# Substitutions in a minibinder against a bacterial class III-fold aminotransferase

The target is a bacterial aminotransferase class III-fold pyridoxal phosphate-dependent enzyme, or possibly one domain of it.

Target sequence: MDSNRCGRMEILARDGENKLARCSCGSLHLALPYATLHFTESQLIALSRLVNAGLEAIHRQASASSSEFSPATSADRGPLQ

Starting minibinder sequence: MSDEEIERRVEEFRRALEANREELKRMIAEQGLEGEEADRAADDVIRILAAGYRRYLRELKRRQS

In silico complex, binder last:
Amino acid sequence: MDSNRCGRMEILARDGENKLARCSCGSLHLALPYATLHFTESQLIALSRLVNAGLEAIHRQASASSSEFSPATSADRGPLQ
Amino acid sequence: MSDEEIERRVEEFRRALEANREELKRMIAEQGLEGEEADRAADDVIRILAAGYRRYLRELKRRQS
């Protein structure tokens, strides 16, 4: 049951034993030492929403309490408080 | 874009994934992983996605130079 209909896989990243590869058909394969995860296009859209939601939450938190967010990275902002 | 900015964005990306860890674990569970294996897989997924994002940002930097 090996329907390798994509035909090609591009390695996007490696982290130790883990591999992230993209098939030419758009699916994402995440190879782990103990499992291989397959993300369909719809799951990739859901993952993208996860990342965007998390980034927006971090940016909202930074706007609501800018002093907590990044005292080191906001060195060029004036002494606002 | 500097290497320091890349690392900052990668860390923000990783934290965004961690903030949505429970939904990520649900996506992993659909693949058949159980309990502690799903938890470990979430950690591994976050790490490899962050590594992929770092490579993506390095390629953007390379194109800009």

All structures and effects on binding described here come from computed models of the complex, not from measurements.

## Binder helices and their connecting loop

Round 1 changes binder leucine 49 to phenylalanine in helix 2. The starting design, which serves as the parent, cannot be placed reliably on the target, so its residues have no assignable contacts. The substitution is computed to be neutral and is not kept. Phe49 rests against target Leu20 and Leu47, a reasonable setting for an aromatic ring, but this brings no evident advantage here.

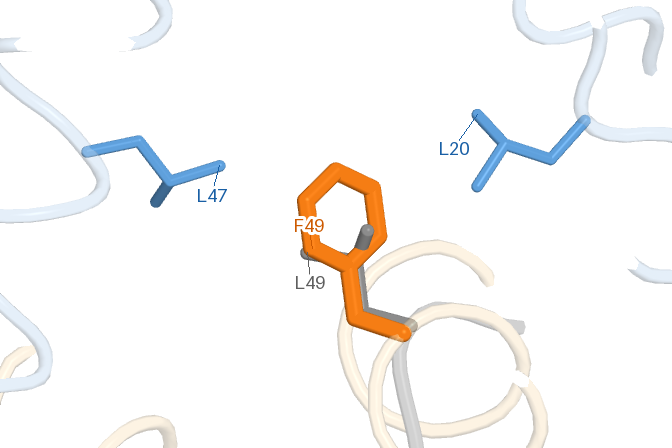
Binder leucine 49 to phenylalanine, with the old side chain in gray, the new one in orange, and target Leu20 and Leu47 in blue. Each close-up shows one of several predicted models, with close polar atoms joined by dashes; some don't hold up in repeat predictions, and the text doesn't count them.

Round 2 combines leucine 24 to isoleucine in binder helix 1 with isoleucine 48 to valine in helix 2. The computed outcome is about level with the parent, which stays. Ile24 meets target Leu47, and Val48 lies against target Asn18, Leu20 and Leu30. Both substitutions preserve aliphatic character and may alter the surface too little to matter.

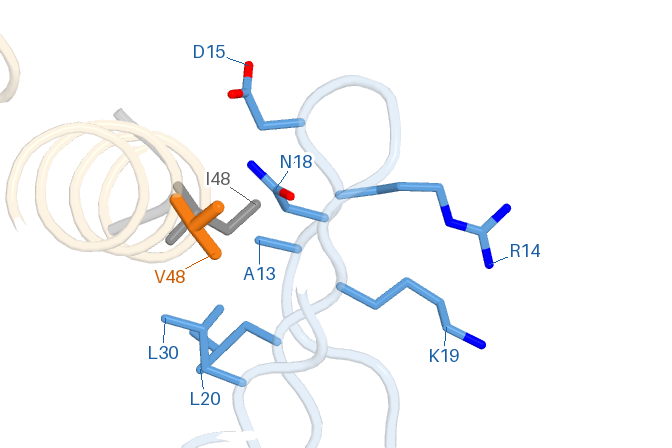
Binder isoleucine 48 to valine, among target residues including Asn18, Leu20 and Leu30.

In round 3, binder arginine 47 changes to lysine in helix 2. This too is computed to be neutral and is set aside. The positive charge is conserved, and the binder's placement remains uncertain.

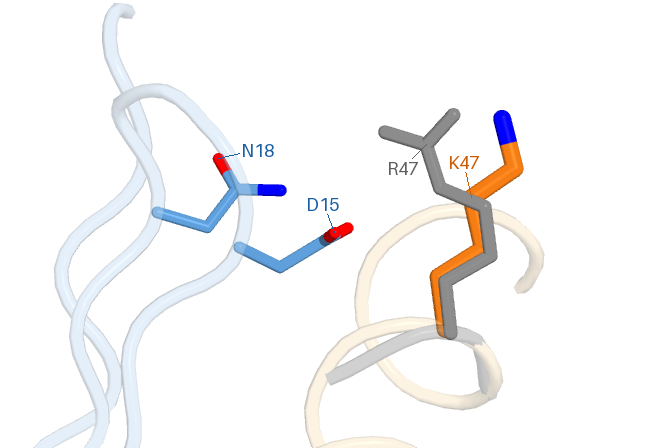
Binder arginine 47 to lysine, near target Asp15 and Asn18.

Round 4 pairs leucine 17 to phenylalanine in binder helix 1 with alanine 41 to lysine in helix 2. The pair is computed to be unfavorable. Both side chains grow, but without a dependable model of the complex, the loss cannot be traced to a contact or to either substitution.

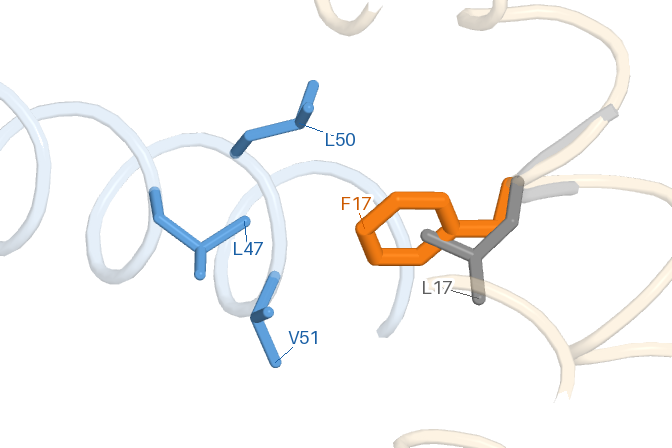
Binder leucine 17 to phenylalanine, near target Leu47, Leu50 and Val51, with the parent overlaid on the variant's pose.

Round 5 changes glutamate 37 to alanine, removing a negative charge early in binder helix 2. Predicted binding is essentially unchanged, and the parent is retained. The variant still has no well-defined position on the target.

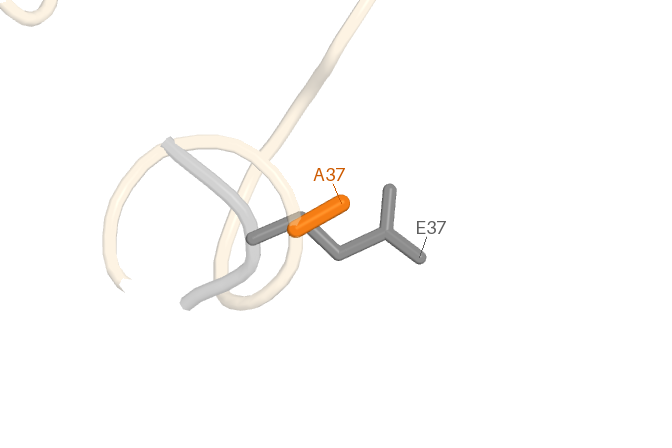
Binder glutamate 37 to alanine, with no target residue close enough to be drawn.

Round 6 takes leucine 33 to tryptophan in the loop between the binder's helices. The result is computed to be unfavorable, so leucine stays. The bulky indole may be hard to accommodate, although the complex is too uncertain to show this.

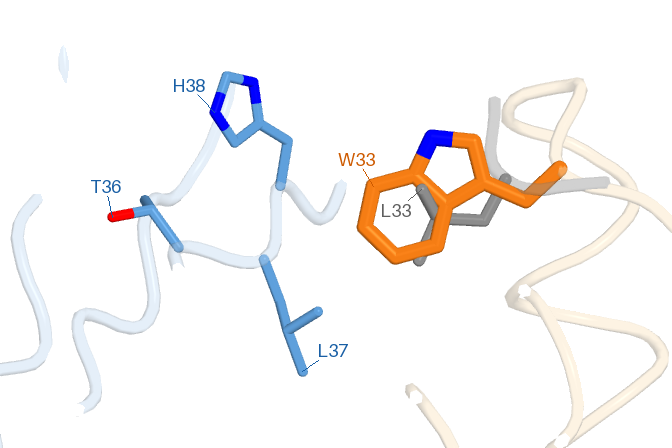
Binder leucine 33 to tryptophan, beside target Thr36, Leu37 and His38, with the parent overlaid on the variant's pose.

## Target strands and the neighboring helix

Round 7 makes three binder substitutions: glutamine 31 to asparagine at the end of helix 1, and valine 45 to alanine and alanine 51 to valine in helix 2. None of the old residues has defined contacts. Together they are computed to be favorable, and the variant becomes the parent.

Asn31 lies against target Leu37 and hydrogen bonds to the backbone of target His38. Val51 covers target Ala13 and Asp15, while Ala45 only grazes target Leu30. Contacts on separate strands may help fix the binder's orientation, but this round does not separate their contributions.

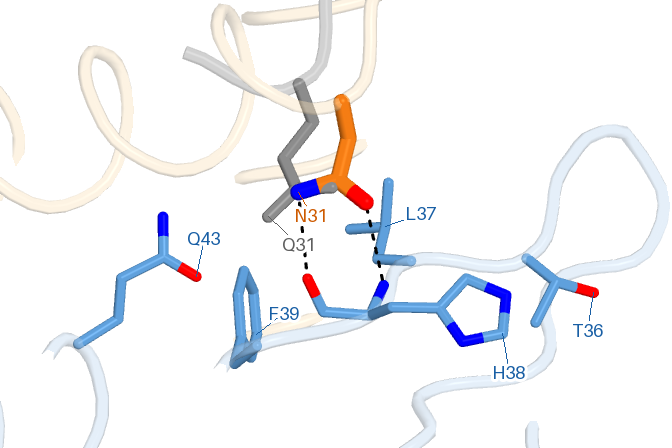
Binder glutamine 31 to asparagine, with target Thr36 through Phe39 and Gln43.

Round 8 changes glutamate 12 to serine in binder helix 1, where the glutamate contacts target Ile58 and hydrogen bonds to target His59. The computed effect is neutral, and glutamate is kept. The shorter serine just reaches target Leu55, suggesting that the original contacts add little.

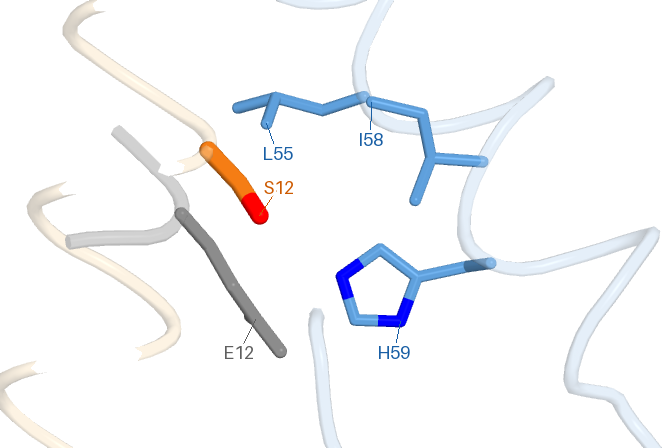
Binder glutamate 12 to serine, facing target Leu55, Ile58 and His59.

Round 9 reverses a charge in binder helix 2, changing arginine 47 to aspartate. The arginine forms a salt bridge with target Asp15. The reversal is computed to be neutral and is not carried forward. Asp47 sits near the like-charged target Asp15, while binder Arg55 gains a hydrogen bond to the backbone of target Leu12. That bond may offset the repulsion, or the salt bridge may be worth little.

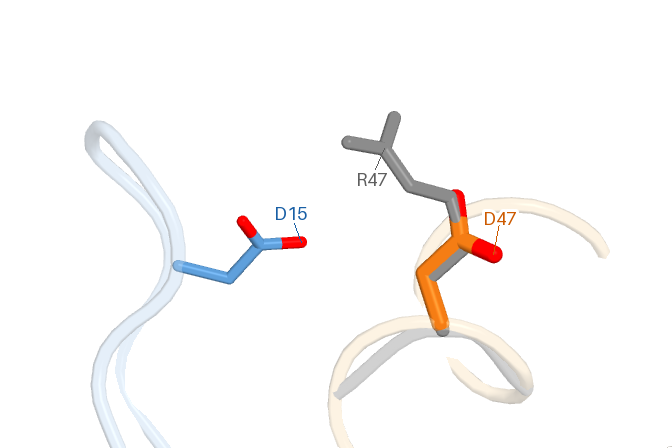
Binder arginine 47 to aspartate, beside target Asp15, with the parent overlaid on the variant's pose.

In round 10, binder glycine 52 changes to alanine in helix 2, at a point of faint contact with target Leu12 and Ala13. The substitution is computed to be strongly favorable and enters the parent.

Ala52 lightly touches the same residues and target Leu20. Elsewhere, binder Arg55 gains a hydrogen bond to the backbone of target Leu12, and binder Leu49 loses its packing against target Leu20. These modest shifts hardly account for so large a gain. Alanine favors helices much more than glycine does, so it may steady the segment facing the target's strands.

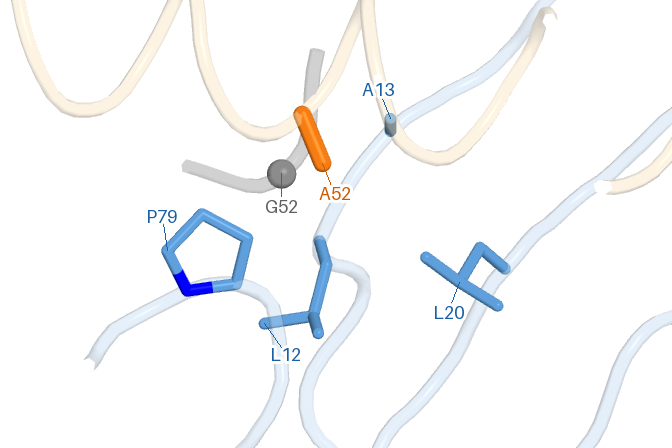
Binder glycine 52 to alanine, with target Leu12, Ala13, Leu20 and Pro79.

Round 11 reverts binder asparagine 31 to glutamine, where the asparagine engages target Leu37 and the His38 backbone. The reversion is computed to be unfavorable, and asparagine stays. Gln31 keeps both interactions and adds packing against target His38. However, binder Ile28 shifts from target Phe39 to Leu37, and binder Glu12 loses its packing against target Ile58. The extra methylene may displace helix 1, which would explain the preference for the shorter amide.

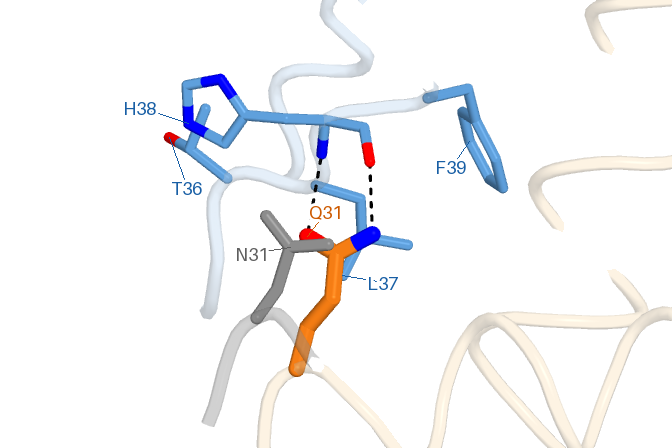
Binder asparagine 31 to glutamine, along target Thr36, Leu37, His38 and Phe39.

Round 12 changes asparagine 20 to aspartate in binder helix 1, along with arginine 40 to lysine and leucine 49 to alanine in helix 2. In the parent, Asn20 rests on target Leu50, Arg40 lies against target Tyr34, and Leu49 brushes target Leu20 and Leu28. The combination is computed to be strongly unfavorable and is discarded. The binder can no longer be placed reliably. A charge beside a target leucine and the loss of hydrophobic bulk at position 49 are plausible causes, but no substitution is isolated.

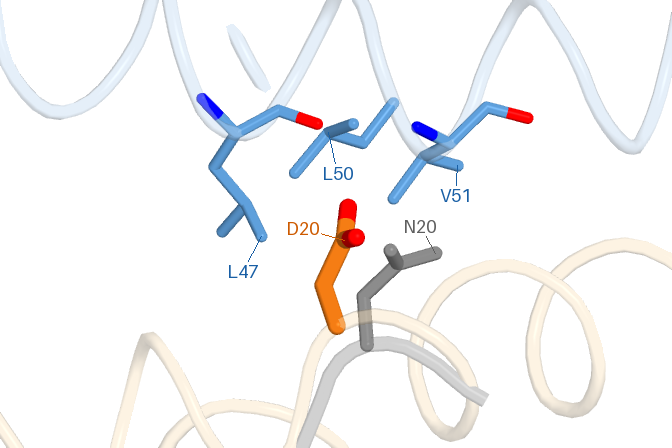
Binder asparagine 20 to aspartate, near target Leu47, Leu50 and Val51, with the variant overlaid on the parent's pose.

Round 13 couples binder asparagine 31 to leucine with alanine 41 to aspartate. Asn31 contacts target Leu37 and His38, and the backbone of Ala41 hydrogen bonds to target Tyr34. The computed effect is again strongly unfavorable, and the parent stands. The variant lacks a dependable binding mode. A leucine side chain cannot supply the amide's hydrogen bond, and aspartate may fit poorly near target Tyr34; either or both could be responsible.

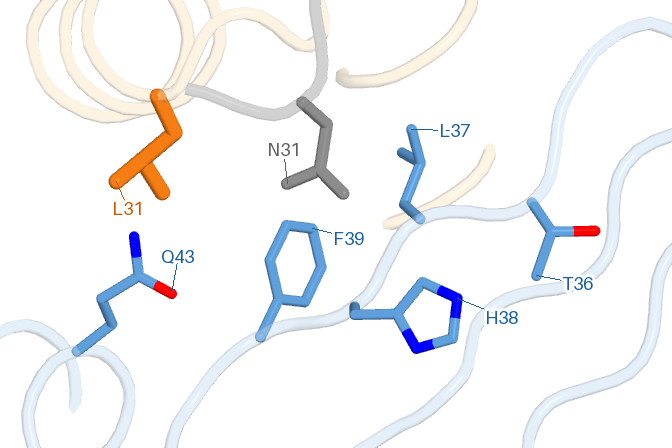
Binder asparagine 31 to leucine, near target Leu37, His38 and Phe39, with the variant overlaid on the parent's pose.

Round 14 changes arginine 55 to asparagine in binder helix 2. The arginine hydrogen bonds to the backbone of target Leu12 and leans on target Ala13. Computed to be favorable, this variant becomes the parent. Asn55 keeps the hydrogen bond without the Ala13 contact, and binder Glu12 loses its packing against target Ile58. No added contact explains the gain, though a shorter side chain may give up less flexibility in forming the bond.

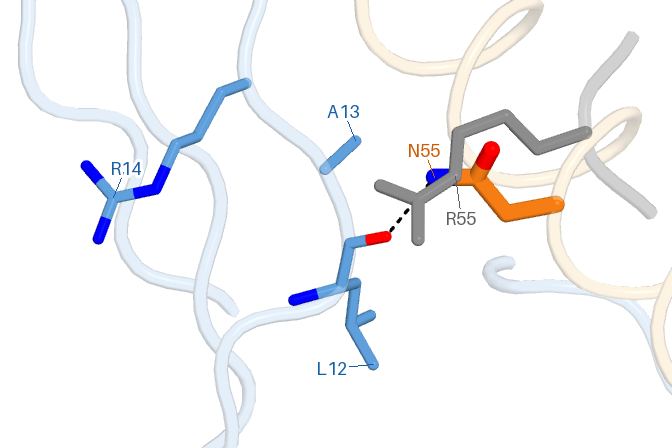
Binder arginine 55 to asparagine, beside target Leu12, Ala13 and Arg14.

## The target's hydrophobic face and C-terminal loop

Round 15 takes alanine 16 to histidine in binder helix 1, where the methyl group nestles against Val51, Gly54 and Leu55 of the target helix. The substitution is computed to be strongly unfavorable and is dropped. Of those partners, His16 retains only Val51, while binder Phe13 comes to rest on target Gly54. The larger, polar ring probably disturbs the close fit between the helices.

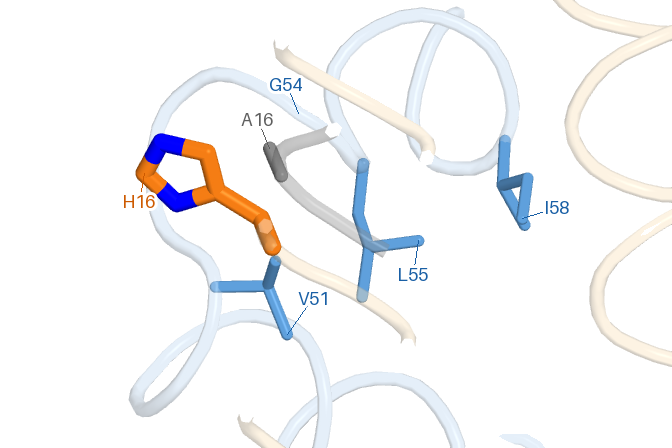
Binder alanine 16 to histidine, facing target Val51, Gly54, Leu55 and Ile58.

Round 16 combines arginine 15 to tyrosine in binder helix 1 with leucine 49 to phenylalanine in helix 2. Both old residues make only glancing contact, Arg15 with target Ile58 and Leu49 with target Leu20 and Leu28. The pair is computed to be favorable, and both substitutions join the parent.

Tyr15 has no consistent target partner, whereas Phe49 settles against target Leu20 and Phe39. Better filling of this hydrophobic patch is a likely reason, although a contribution from tyrosine cannot be excluded. Phe49 alone is computed to be neutral in round 1, so any benefit from it seems to depend on the surrounding sequence.

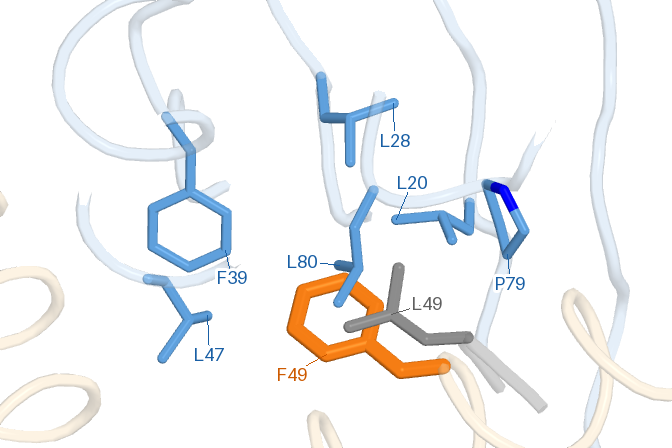
Binder leucine 49 to phenylalanine, among target residues including Leu20, Leu28, Phe39 and Pro79.

In round 17, binder alanine 16 changes to phenylalanine. In this parent the alanine contacts target Val51 and Leu55. The outcome is computed to be unfavorable, and alanine remains. Phe16 spreads over target Val51, Gly54, Leu55 and Ile58, but binder Leu17 loses its contact with target Val51. Together with the histidine result, this suggests that a ring of either polarity hinders close helix packing, even when it touches more of the target itself.

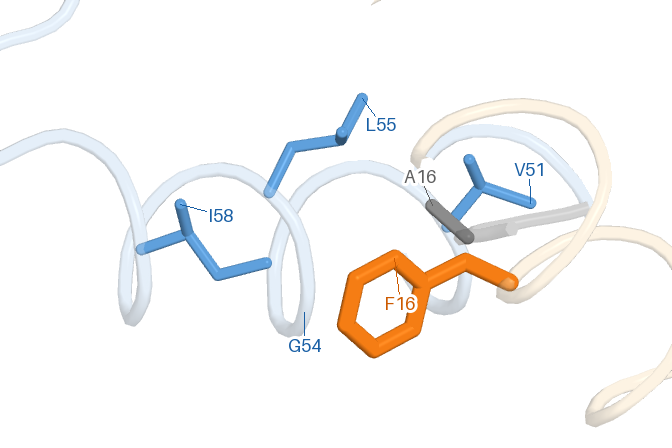
Binder alanine 16 to phenylalanine, facing target Val51, Gly54, Leu55 and Ile58.

Round 18 changes tyrosine 53 to glutamine in binder helix 2, where the tyrosine makes no persistent target contact. The substitution is computed to be favorable and is kept. Gln53 skims Gly78 and Pro79 in the target's C-terminal loop, and binder Asn20 gains a hydrogen bond to the backbone of target Leu50. With so little direct contact, the benefit may come from a subtle reseating of the binder once the ring is removed.

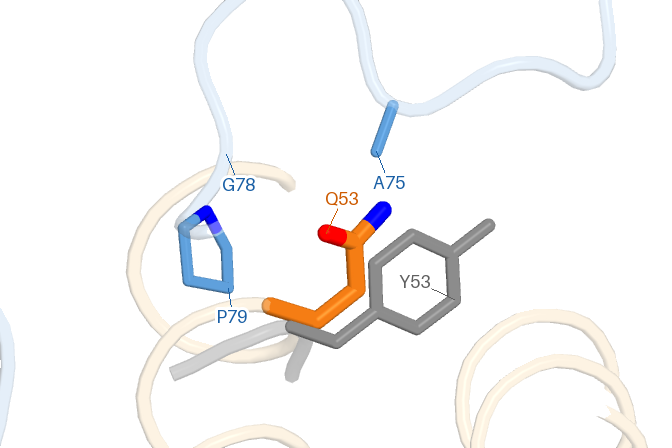
Binder tyrosine 53 to glutamine, near target Ala75, Gly78 and Pro79.

## The interface as a whole

The round 18 variant is the best design overall and is computed to be far more favorable than the start, with a confidently predicted interface. It carries the new residues Tyr15, Asn31, Ala45, Phe49, Val51, Ala52, Gln53 and Asn55.

Final minibinder sequence: MSDEEIERRVEEFRYALEANREELKRMIAENGLEGEEADRAADDAIRIFAVAQRNYLRELKRRQS

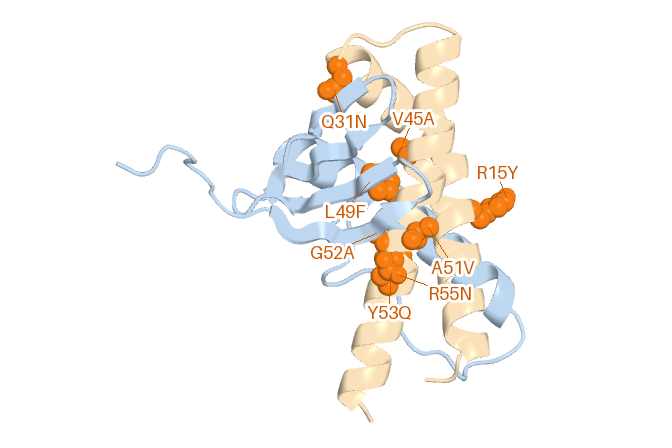
The whole final complex, with the target in pale blue, the binder in pale orange, and side chains that differ from the start as orange spheres.

Along binder helix 1, the predictions favor a close, largely nonpolar fit. Binder Phe13, Ala16 and Leu17 gather around target Val51, with alanine preferred at position 16 over either ring tried, and binder Met27 and Ile28 cover target Phe39. A short amide at binder position 31 suits the backbone of target His38, and the uncharged binder Asn20 bonds to that of target Leu50.

Along helix 2, the models favor hydrophobic side chains against the target's strands. Binder Ile48 lies across target Ala13, Leu20 and Leu30, binder Phe49 fills the patch around target Leu20, Leu28, Phe39 and Pro79, and binder Val51 meets target Ala13. The binder also benefits from a helix-forming alanine at 52, a glutamine at 53 and a compact hydrogen-bonding residue at 55. Binder Arg40, Ala41 and Asp44 engage target Tyr34, though none is tested alone.

The predictions argue against bulk at binder position 16, glycine at 52 and a longer side chain at 31. They also disfavor the combinations containing aspartate at 20 or 41, although the individual causes are unresolved. The charged contacts of binder Glu12 and Arg47 appear to matter less to predicted binding than snug packing and hydrogen bonds to the target backbone.